Scientist: The target is a transcription activator effector binding protein from Sphingobacteriaceae, with this sequence: MKNQIIHSFPVIGITVRTSNADGSAAKDIPELWDRFWSANIAAQIPGVISNDVYSIYTAYDGDYTQPYTTLIGYRVENLDHIPEGLSGLLIEGGSYQQRSVKGNLLKGVVFDAWVDIWNSDIPRAYTSDFEVYGEKAQNPEDAVVDIYLSVKL

The starting minibinder, our first reference, is: SSRRTLAAIISLMERIVRELGNEELEELAEEFKEPVDDNNIEGMREVLEEFFEVVKKVRKDNGVNDDVDREIRMLVLSIVILFQDFLAQQ

Predicted complex (target, then binder):
Amino acid sequence: MKNQIIHSFPVIGITVRTSNADGSAAKDIPELWDRFWSANIAAQIPGVISNDVYSIYTAYDGDYTQPYTTLIGYRVENLDHIPEGLSGLLIEGGSYQQRSVKGNLLKGVVFDAWVDIWNSDIPRAYTSDFEVYGEKAQNPEDAVVDIYLSVKL
Amino acid sequence: SSRRTLAAIISLMERIVRELGNEELEELAEEFKEPVDDNNIEGMREVLEEFFEVVKKVRKDNGVNDDVDREIRMLVLSIVILFQDFLAQQ
């Protein structure tokens, strides 16, 4: 795993405010994904520059045990025109630790990776963290999903 | 809820069946309902894996146009994400 500098970039999608500690995330996040496809959100987002799907965790009240906002969406050219009902987010530039989750997505490997992250000593900044579902994630049985964790210098 | 998440997965599978018009996919989408009713997680995973293998084959064999292909890739990803979130709820 390797730290890298990422420049700020804009994302548009849909959001929900949730928490791990009270079990809300187990209901709120699947419901957000259900809205994403059922309302055809992808078609409503202007200026999409990549087919990669972003699952973003942001606006933490503290650390992963505190409330945060989840956004599902796409990277876009800019935030000039955000459709009604959608949210824009500028991902902060800074230092990130990138890690690749490899395996069969149907066996819960992404969740297992988050459990490992939560139990680790990573110096997380808790600005924004994100999962990238790109070309390598299209074969679910043998996929690569990249996780980016904001970290302190 | 877990129940709503699995219902969303079923709906996405049925959408893929409608887009591709394939009998094997239709049978697998129907077969998925049984392990759902039984709360048989391994059964669910096995049917989804077979479903995705057939999707991949049909896409290659039939040469779907770019708009359809892009939609199918999004639907497959959505099913995977929902199933991952379902597993995290267990």

Colleague: None of these binders has been made or tested, so structures and outcomes alike are predictions.

Scientist: Does p.Glu49Val + p.Phe83Tyr in the binder strengthen or weaken the complex?

Colleague: It weakens the predicted complex. On helix 3, valine cannot keep Glu49's hydrogen bond to target Asn104 and only grazes target Glu141. Tyr83, on helix 4, still meets target Leu106. The pose shifts, and binder Arg45 trades target Leu106 and Lys107 for a salt bridge with Glu141. The reference stays.

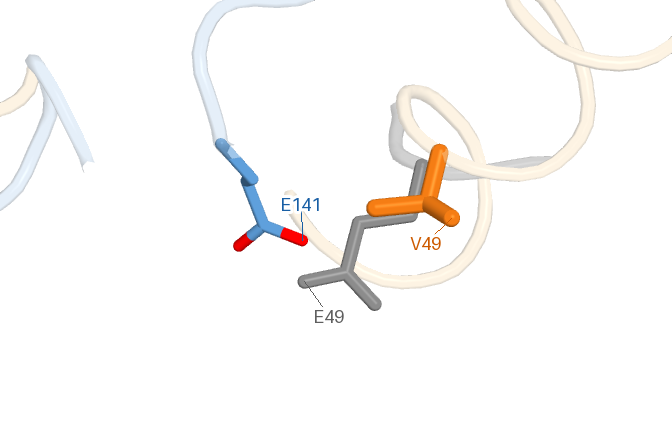
Close-up of p.Glu49Val near target Glu141, with the old binder laid onto the new pose, the old side chain gray, the new orange and target residues blue. Here and below, any dashes link polar atoms that lie close in one sampled model; the text counts only contacts that most of the models share.

Scientist: Is p.Thr5Leu + p.Val76Leu + p.Phe83Leu tolerated without loss of affinity?

Colleague: No, predicted affinity falls sharply, so all three are dropped. In the reference, Thr5 on helix 1 rests against target Pro30, Val76 grazes target Pro140, and Phe83 covers target Leu106. The new design has no reliable placement, leaving no contacts to explain the loss.

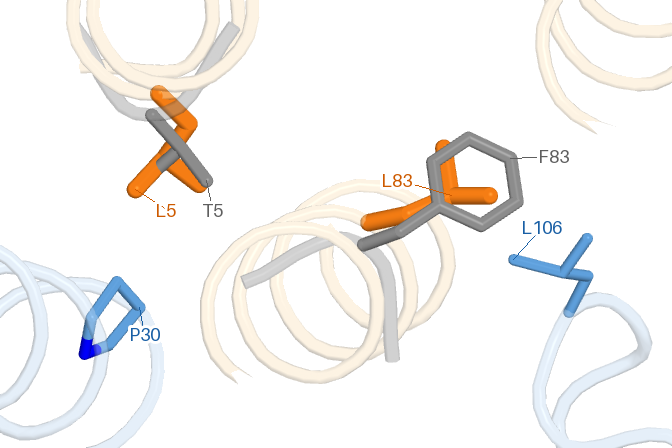
Close-up of p.Thr5Leu + p.Phe83Leu with target Pro30 and Leu106.

Scientist: Summarise the binding consequence of p.Phe52Gln + p.Ala88Lys.

Colleague: Greatly reduced binding is predicted, and the reference stays. Phe52 on helix 3 spans target Leu106 and Pro140, whereas glutamine reaches only Pro140. Lys88 keeps alanine's contact with target Phe111. Losing an aromatic ring between two nonpolar residues is a plausible cause, though lysine may contribute.

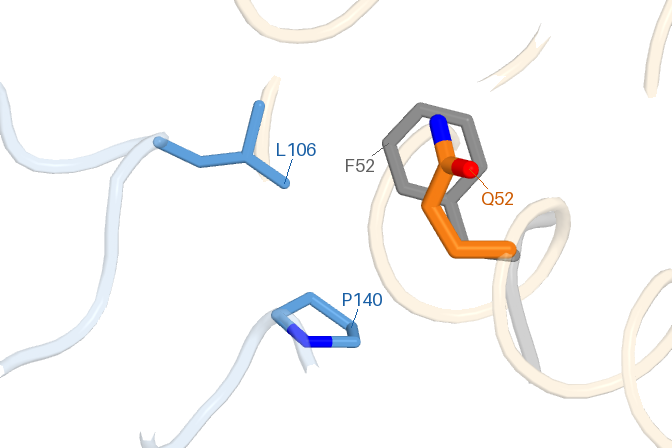
Close-up of p.Phe52Gln with target Leu106 and Pro140.

Scientist: Does p.Leu77Asp + p.Leu82Lys tend to improve or spoil binding?

Colleague: It spoils predicted binding badly and is discarded. On helix 4, Leu77 lies against target Val53 and Tyr133, and Leu82 against target Pro30 and Trp33. No dependable pose emerges with the substitutions, perhaps because burying charges against such nonpolar surfaces is costly.

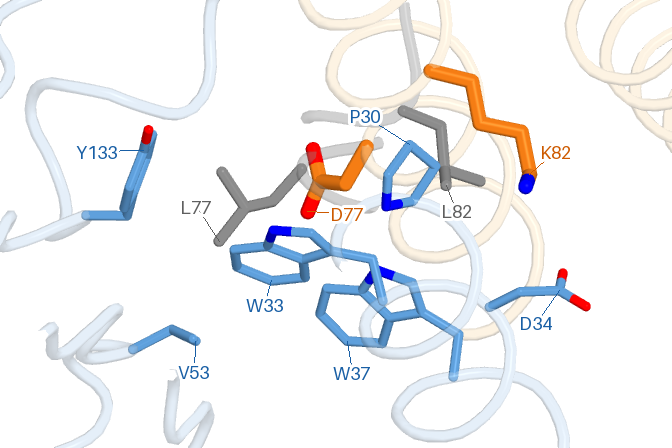
Close-up of p.Leu77Asp + p.Leu82Lys with target Pro30, Trp33, Val53 and Tyr133.

Scientist: Would you expect p.Arg73Asn + p.Met74Asn to loosen the binder's hold?

Colleague: No, it tightens the modelled hold, and this design becomes the reference. On helix 4, Arg73 lies against target Gln138, and Met74 against target Phe36 and Tyr74. The shorter asparagines merely brush Gln138 and Tyr74, so these contacts do not explain the gain.

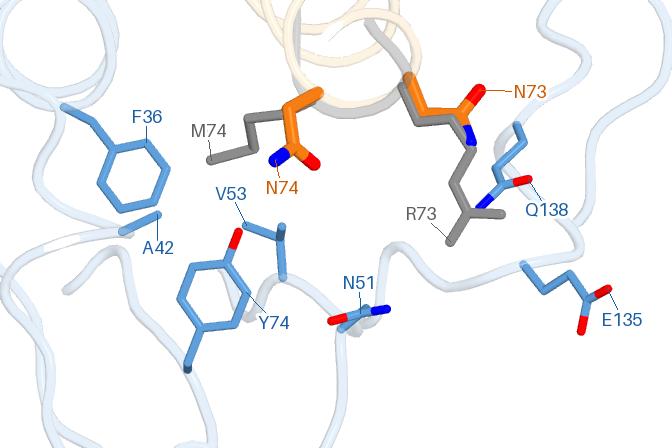
Close-up of p.Arg73Asn + p.Met74Asn with target Phe36, Tyr74 and Gln138.

Scientist: Does p.Gln84Glu strengthen or weaken the complex?

Colleague: It is predicted to weaken it, so glutamine stays. Gln84 on helix 4 nestles against target Leu105 and Val110, while glutamate only skims that region. Binder Leu82 also loses target Pro30. In this pose, the new charge may lack partners to compensate for shedding water.

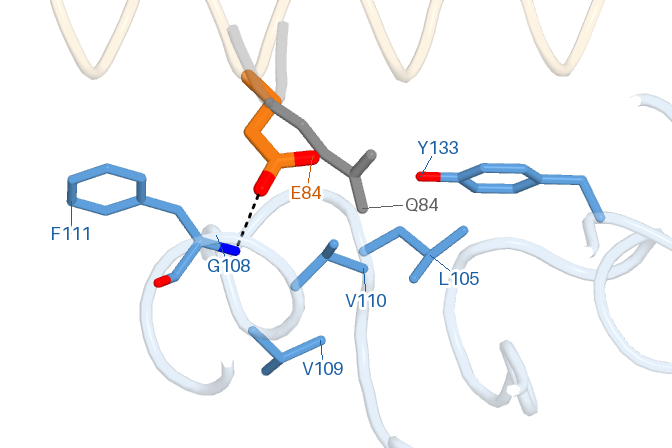
Close-up of p.Gln84Glu with target Leu105, Gly108, Val110 and Phe111.

Scientist: Is affinity preserved with p.Leu77Ile + p.Val80Met + p.Gln84Val?

Colleague: No, computed affinity drops steeply, and the reference stands. Ile77 adds target Trp33 to its partners and Met80 adds target Leu106, but Val84 exchanges target Leu105 and Val110 for Gly108. Binder Leu87, Ala88 and Gln89 lose target Lys107, Phe111 and Ala26, respectively. Extra bulk midway along helix 4 may lift its end away.

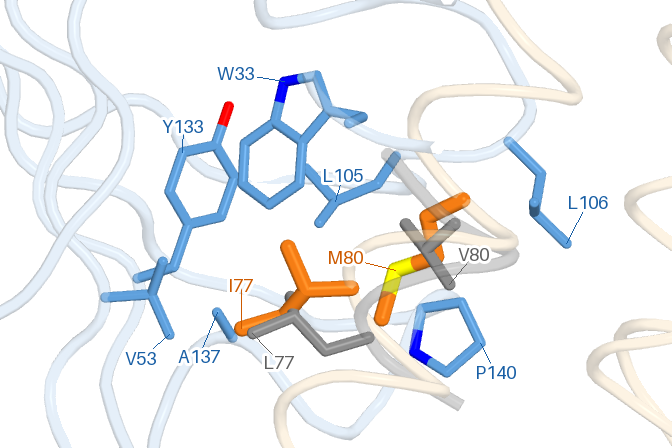
Close-up of p.Leu77Ile + p.Val80Met with target Trp33, Leu105, Leu106 and Tyr133.

Scientist: What is the binding consequence of p.Arg45His?

Colleague: Much reduced predicted binding, so arginine stays. From helix 3, Arg45 hydrogen-bonds to the backbone of target Leu106 and lies along Leu106 and Lys107. With histidine, no trustworthy pose appears. It is shorter and mostly uncharged, so it probably cannot replace that anchor.

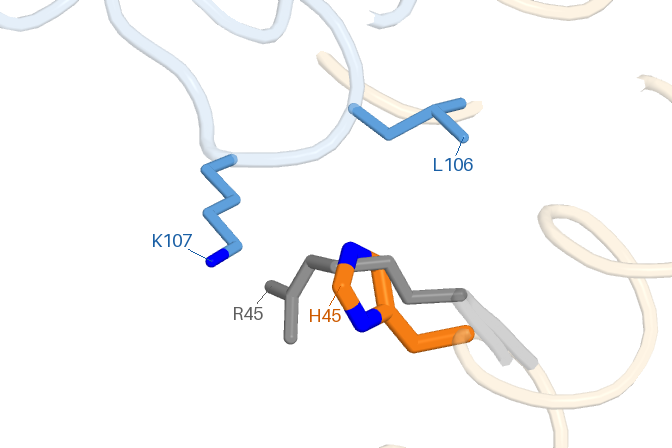
Close-up of p.Arg45His with target Leu106 and Lys107.

Scientist: Does p.Val80Ile improve or spoil binding?

Colleague: It spoils it in the predictions and is not kept. Both side chains meet target Leu105 and Pro140 from helix 4. Isoleucine's extra carbon finds no new partner, which suggests that space here is tight.

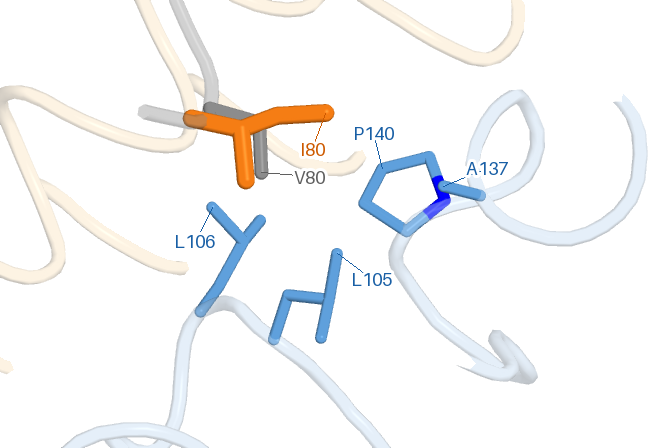
Close-up of p.Val80Ile with target Leu105 and Pro140.

Scientist: Would p.Ala8Ile loosen the hold?

Colleague: No, the predicted hold tightens, making this the reference. Ala8 on helix 1 hardly reaches target Asp34, while isoleucine settles against both Asp34 and Pro30, apparently filling a gap. Binder Ser1 and Arg15 gain hydrogen bonds to the backbone of target Ala26 and Trp37, respectively, although binder Asp85 loses Pro30.

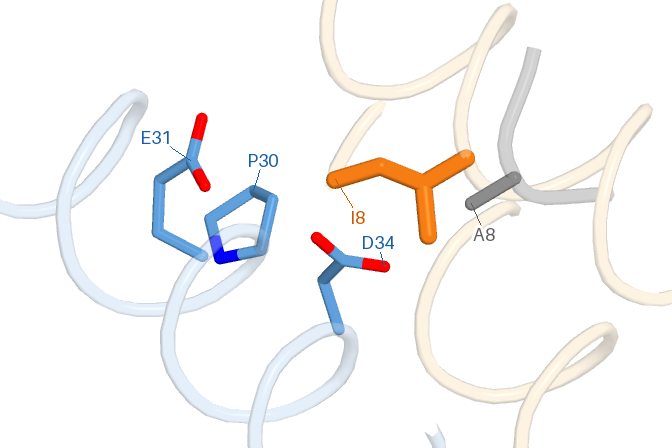
Close-up of p.Ala8Ile with target Pro30, Glu31 and Asp34.

Scientist: Does p.Ile8Phe + p.Ile81Val + p.Leu87Phe strengthen or weaken the complex?

Colleague: It greatly weakens the modelled complex, so the reference stays. Phe8 keeps target Asp34 but loses Pro30, and binder Ser1 and Arg4 lose contacts too. Val81 retains target Trp33 and Tyr133, while position 87 moves from target Lys107 to Gly108. The ring may fit helix 1's gap poorly, but no substitution is isolated.

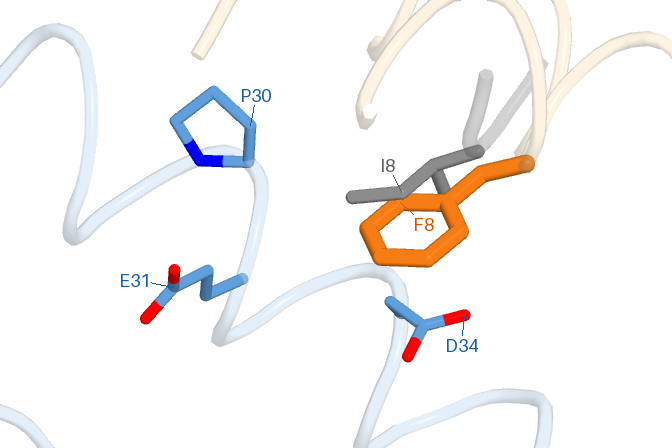
Close-up of p.Ile8Phe with target Pro30, Glu31 and Asp34.

Scientist: Is p.Leu75Ile + p.Leu77Thr + p.Val80Ala tolerated?

Colleague: Yes, predicted affinity even improves, and all three enter the reference. Ile75 still meets target Trp37, Thr77 keeps target Tyr133 but releases Val53, and Ala80 retains target Leu105 and Pro140. Binder Asn74 now reaches Val53, Gln84 gains target Gly108, and Arg15 hydrogen-bonds to target Asn40, though Ser1 loses its contacts. Smaller side chains may let helix 4 sit closer, but the credit belongs to the set.

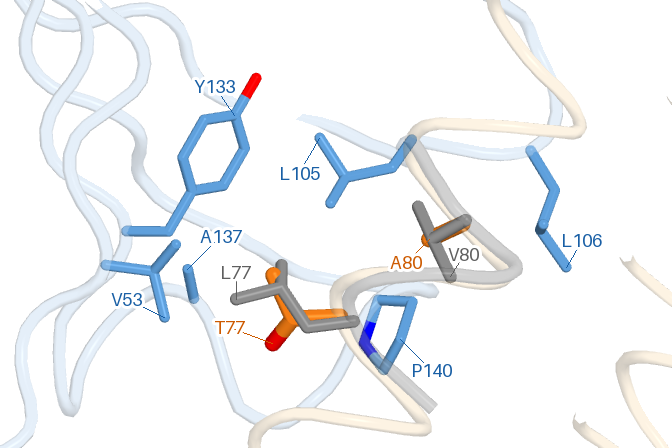
Close-up of p.Leu77Thr + p.Val80Ala with target Val53, Leu105, Tyr133 and Pro140.

Scientist: Summarise the effect of p.Arg70Asn on binding.

Colleague: Predicted binding is essentially unaltered, and the reference stays. Either residue on helix 4 touches target Asn51, so arginine's charge seems dispensable. Binder Asn74 gains a hydrogen bond to that target residue's backbone without evident benefit.

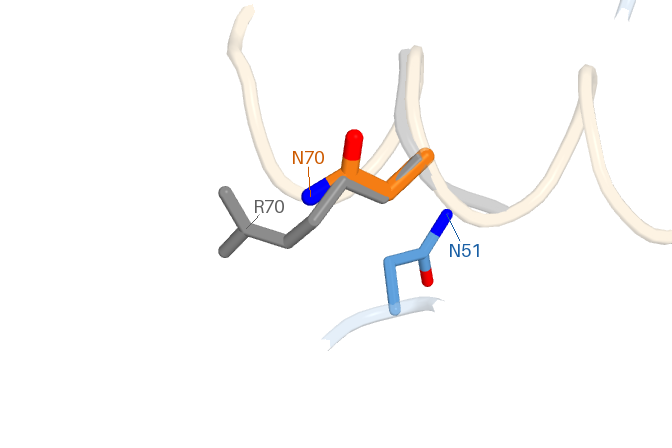
Close-up of p.Arg70Asn with target Asn51.

Scientist: On the current reference, does p.Gln84Glu improve or spoil binding?

Colleague: It seems to do neither in the predictions, and is not adopted. Gln84 now hydrogen-bonds to the backbone of target Val109 and Val110. Glutamate keeps both bonds, adds one to target Phe111's backbone, and touches target Leu105. Those backbone groups may satisfy its charge, which could explain why the earlier penalty disappears.

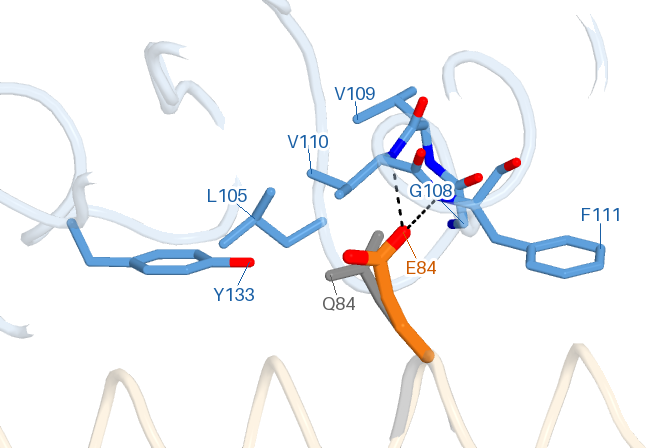
Close-up of p.Gln84Glu with target Leu105, Val109, Val110 and Phe111.

Scientist: Would you expect p.Val76Ala to loosen the hold?

Colleague: Yes, the computed hold loosens greatly, so valine stays. Val76 on helix 4 now rests against target Pro140, while alanine has no lasting target contact. Binder Glu71 also loses target Trp37. Valine's branches probably help seat the helix.

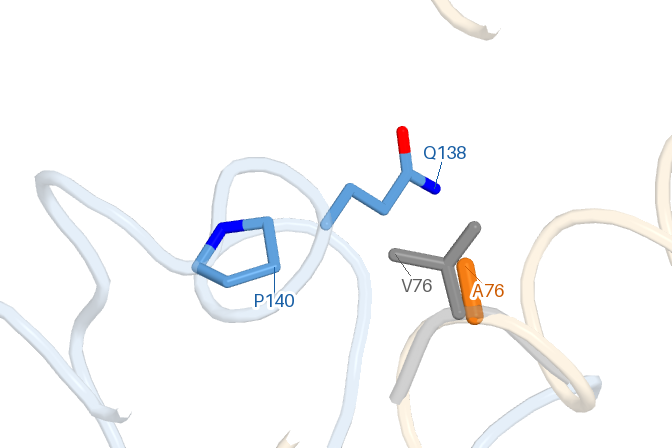
Close-up of p.Val76Ala with target Gln138 and Pro140.

Scientist: Does p.Glu26Lys + p.Pro35Val + p.Arg70Asn strengthen or weaken the complex?

Colleague: Neither, according to the prediction, so the reference stands. Positions 26 and 35 on helix 2 make no persistent target contact before or after, and Asn70 again touches target Asn51. Such a result fits substitutions that leave the interface largely undisturbed.

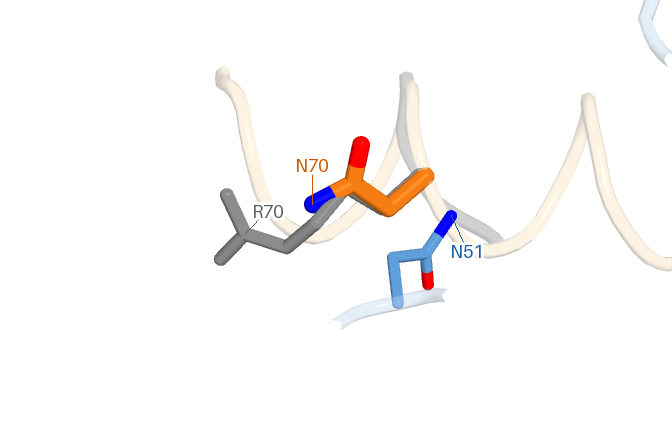
Close-up of p.Arg70Asn with target Asn51.

Scientist: Is p.Arg4Leu + p.Ile8Val tolerated without loss of affinity?

Colleague: Yes, predicted affinity is about unchanged, and the reference stays. On helix 1, Leu4 gives up arginine's salt bridges with target Glu31 and Asp34 but lies against Lys27, Pro30 and Glu31. Val8 keeps isoleucine's partners, and binder Ser1 gains a backbone hydrogen bond with target Ala26. These gains may offset the lost salt bridges.

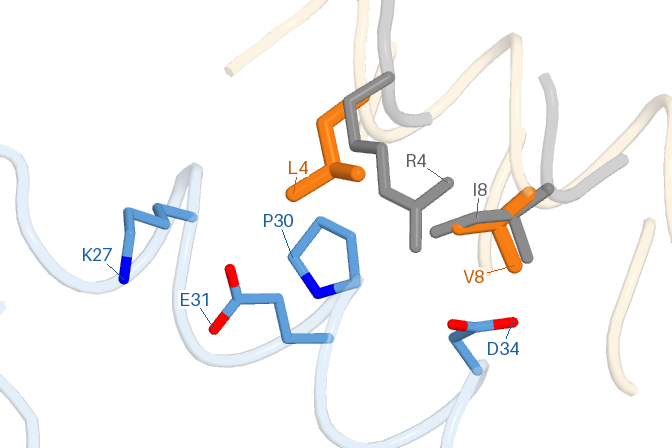
Close-up of p.Arg4Leu + p.Ile8Val with target Lys27, Pro30, Glu31 and Asp34.

Scientist: Which design is best overall?

Colleague: The one carrying p.Ala8Ile + p.Arg73Asn + p.Met74Asn + p.Leu75Ile + p.Leu77Thr + p.Val80Ala. It is predicted to bind far better than the starting design, with a confidently modelled interface. Its sequence is: SSRRTLAIIISLMERIVRELGNEELEELAEEFKEPVDDNNIEGMREVLEEFFEVVKKVRKDNGVNDDVDREINNIVTSIAILFQDFLAQQ

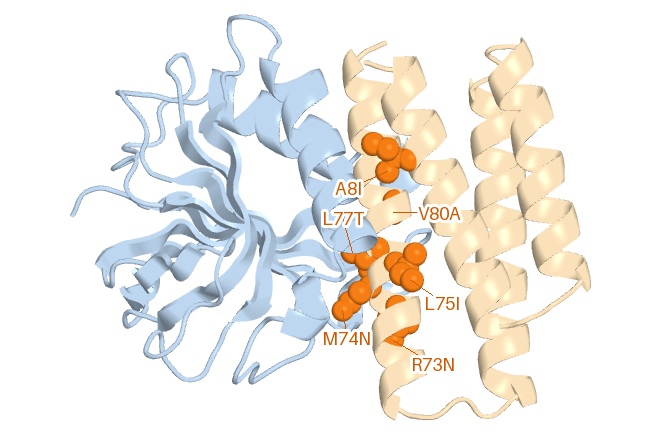
The whole final complex, with the target pale blue, the binder pale orange and side chains that differ from the start as orange spheres.

Scientist: What does this target want from a binder?

Colleague: The predictions favor a closely fitted helix 4, flanked by helices 1 and 3. The clearest preferences are binder Arg45 reaching the backbone of target Leu106, Val76 against target Pro140, and a medium branched residue at position 8 against target Pro30 and Asp34.

Evidence from combined substitutions also favors small, uncharged residues at binder positions 77 and 80, asparagines at 73 and 74, and Glu49 bonding to target Asn104. It supports keeping nonpolar Phe52 and Phe83 over target Leu106, and Ile81 and Leu82 against target Trp33. Position 84 suits glutamine, with glutamate tolerated where it bonds to the target backbone, while 4, 26, 35 and 70 appear more forgiving.

The predictions argue against shortening Arg45 or Val76, adding bulk at position 80, and placing charges against the nonpolar patches around target Trp33 and Tyr133.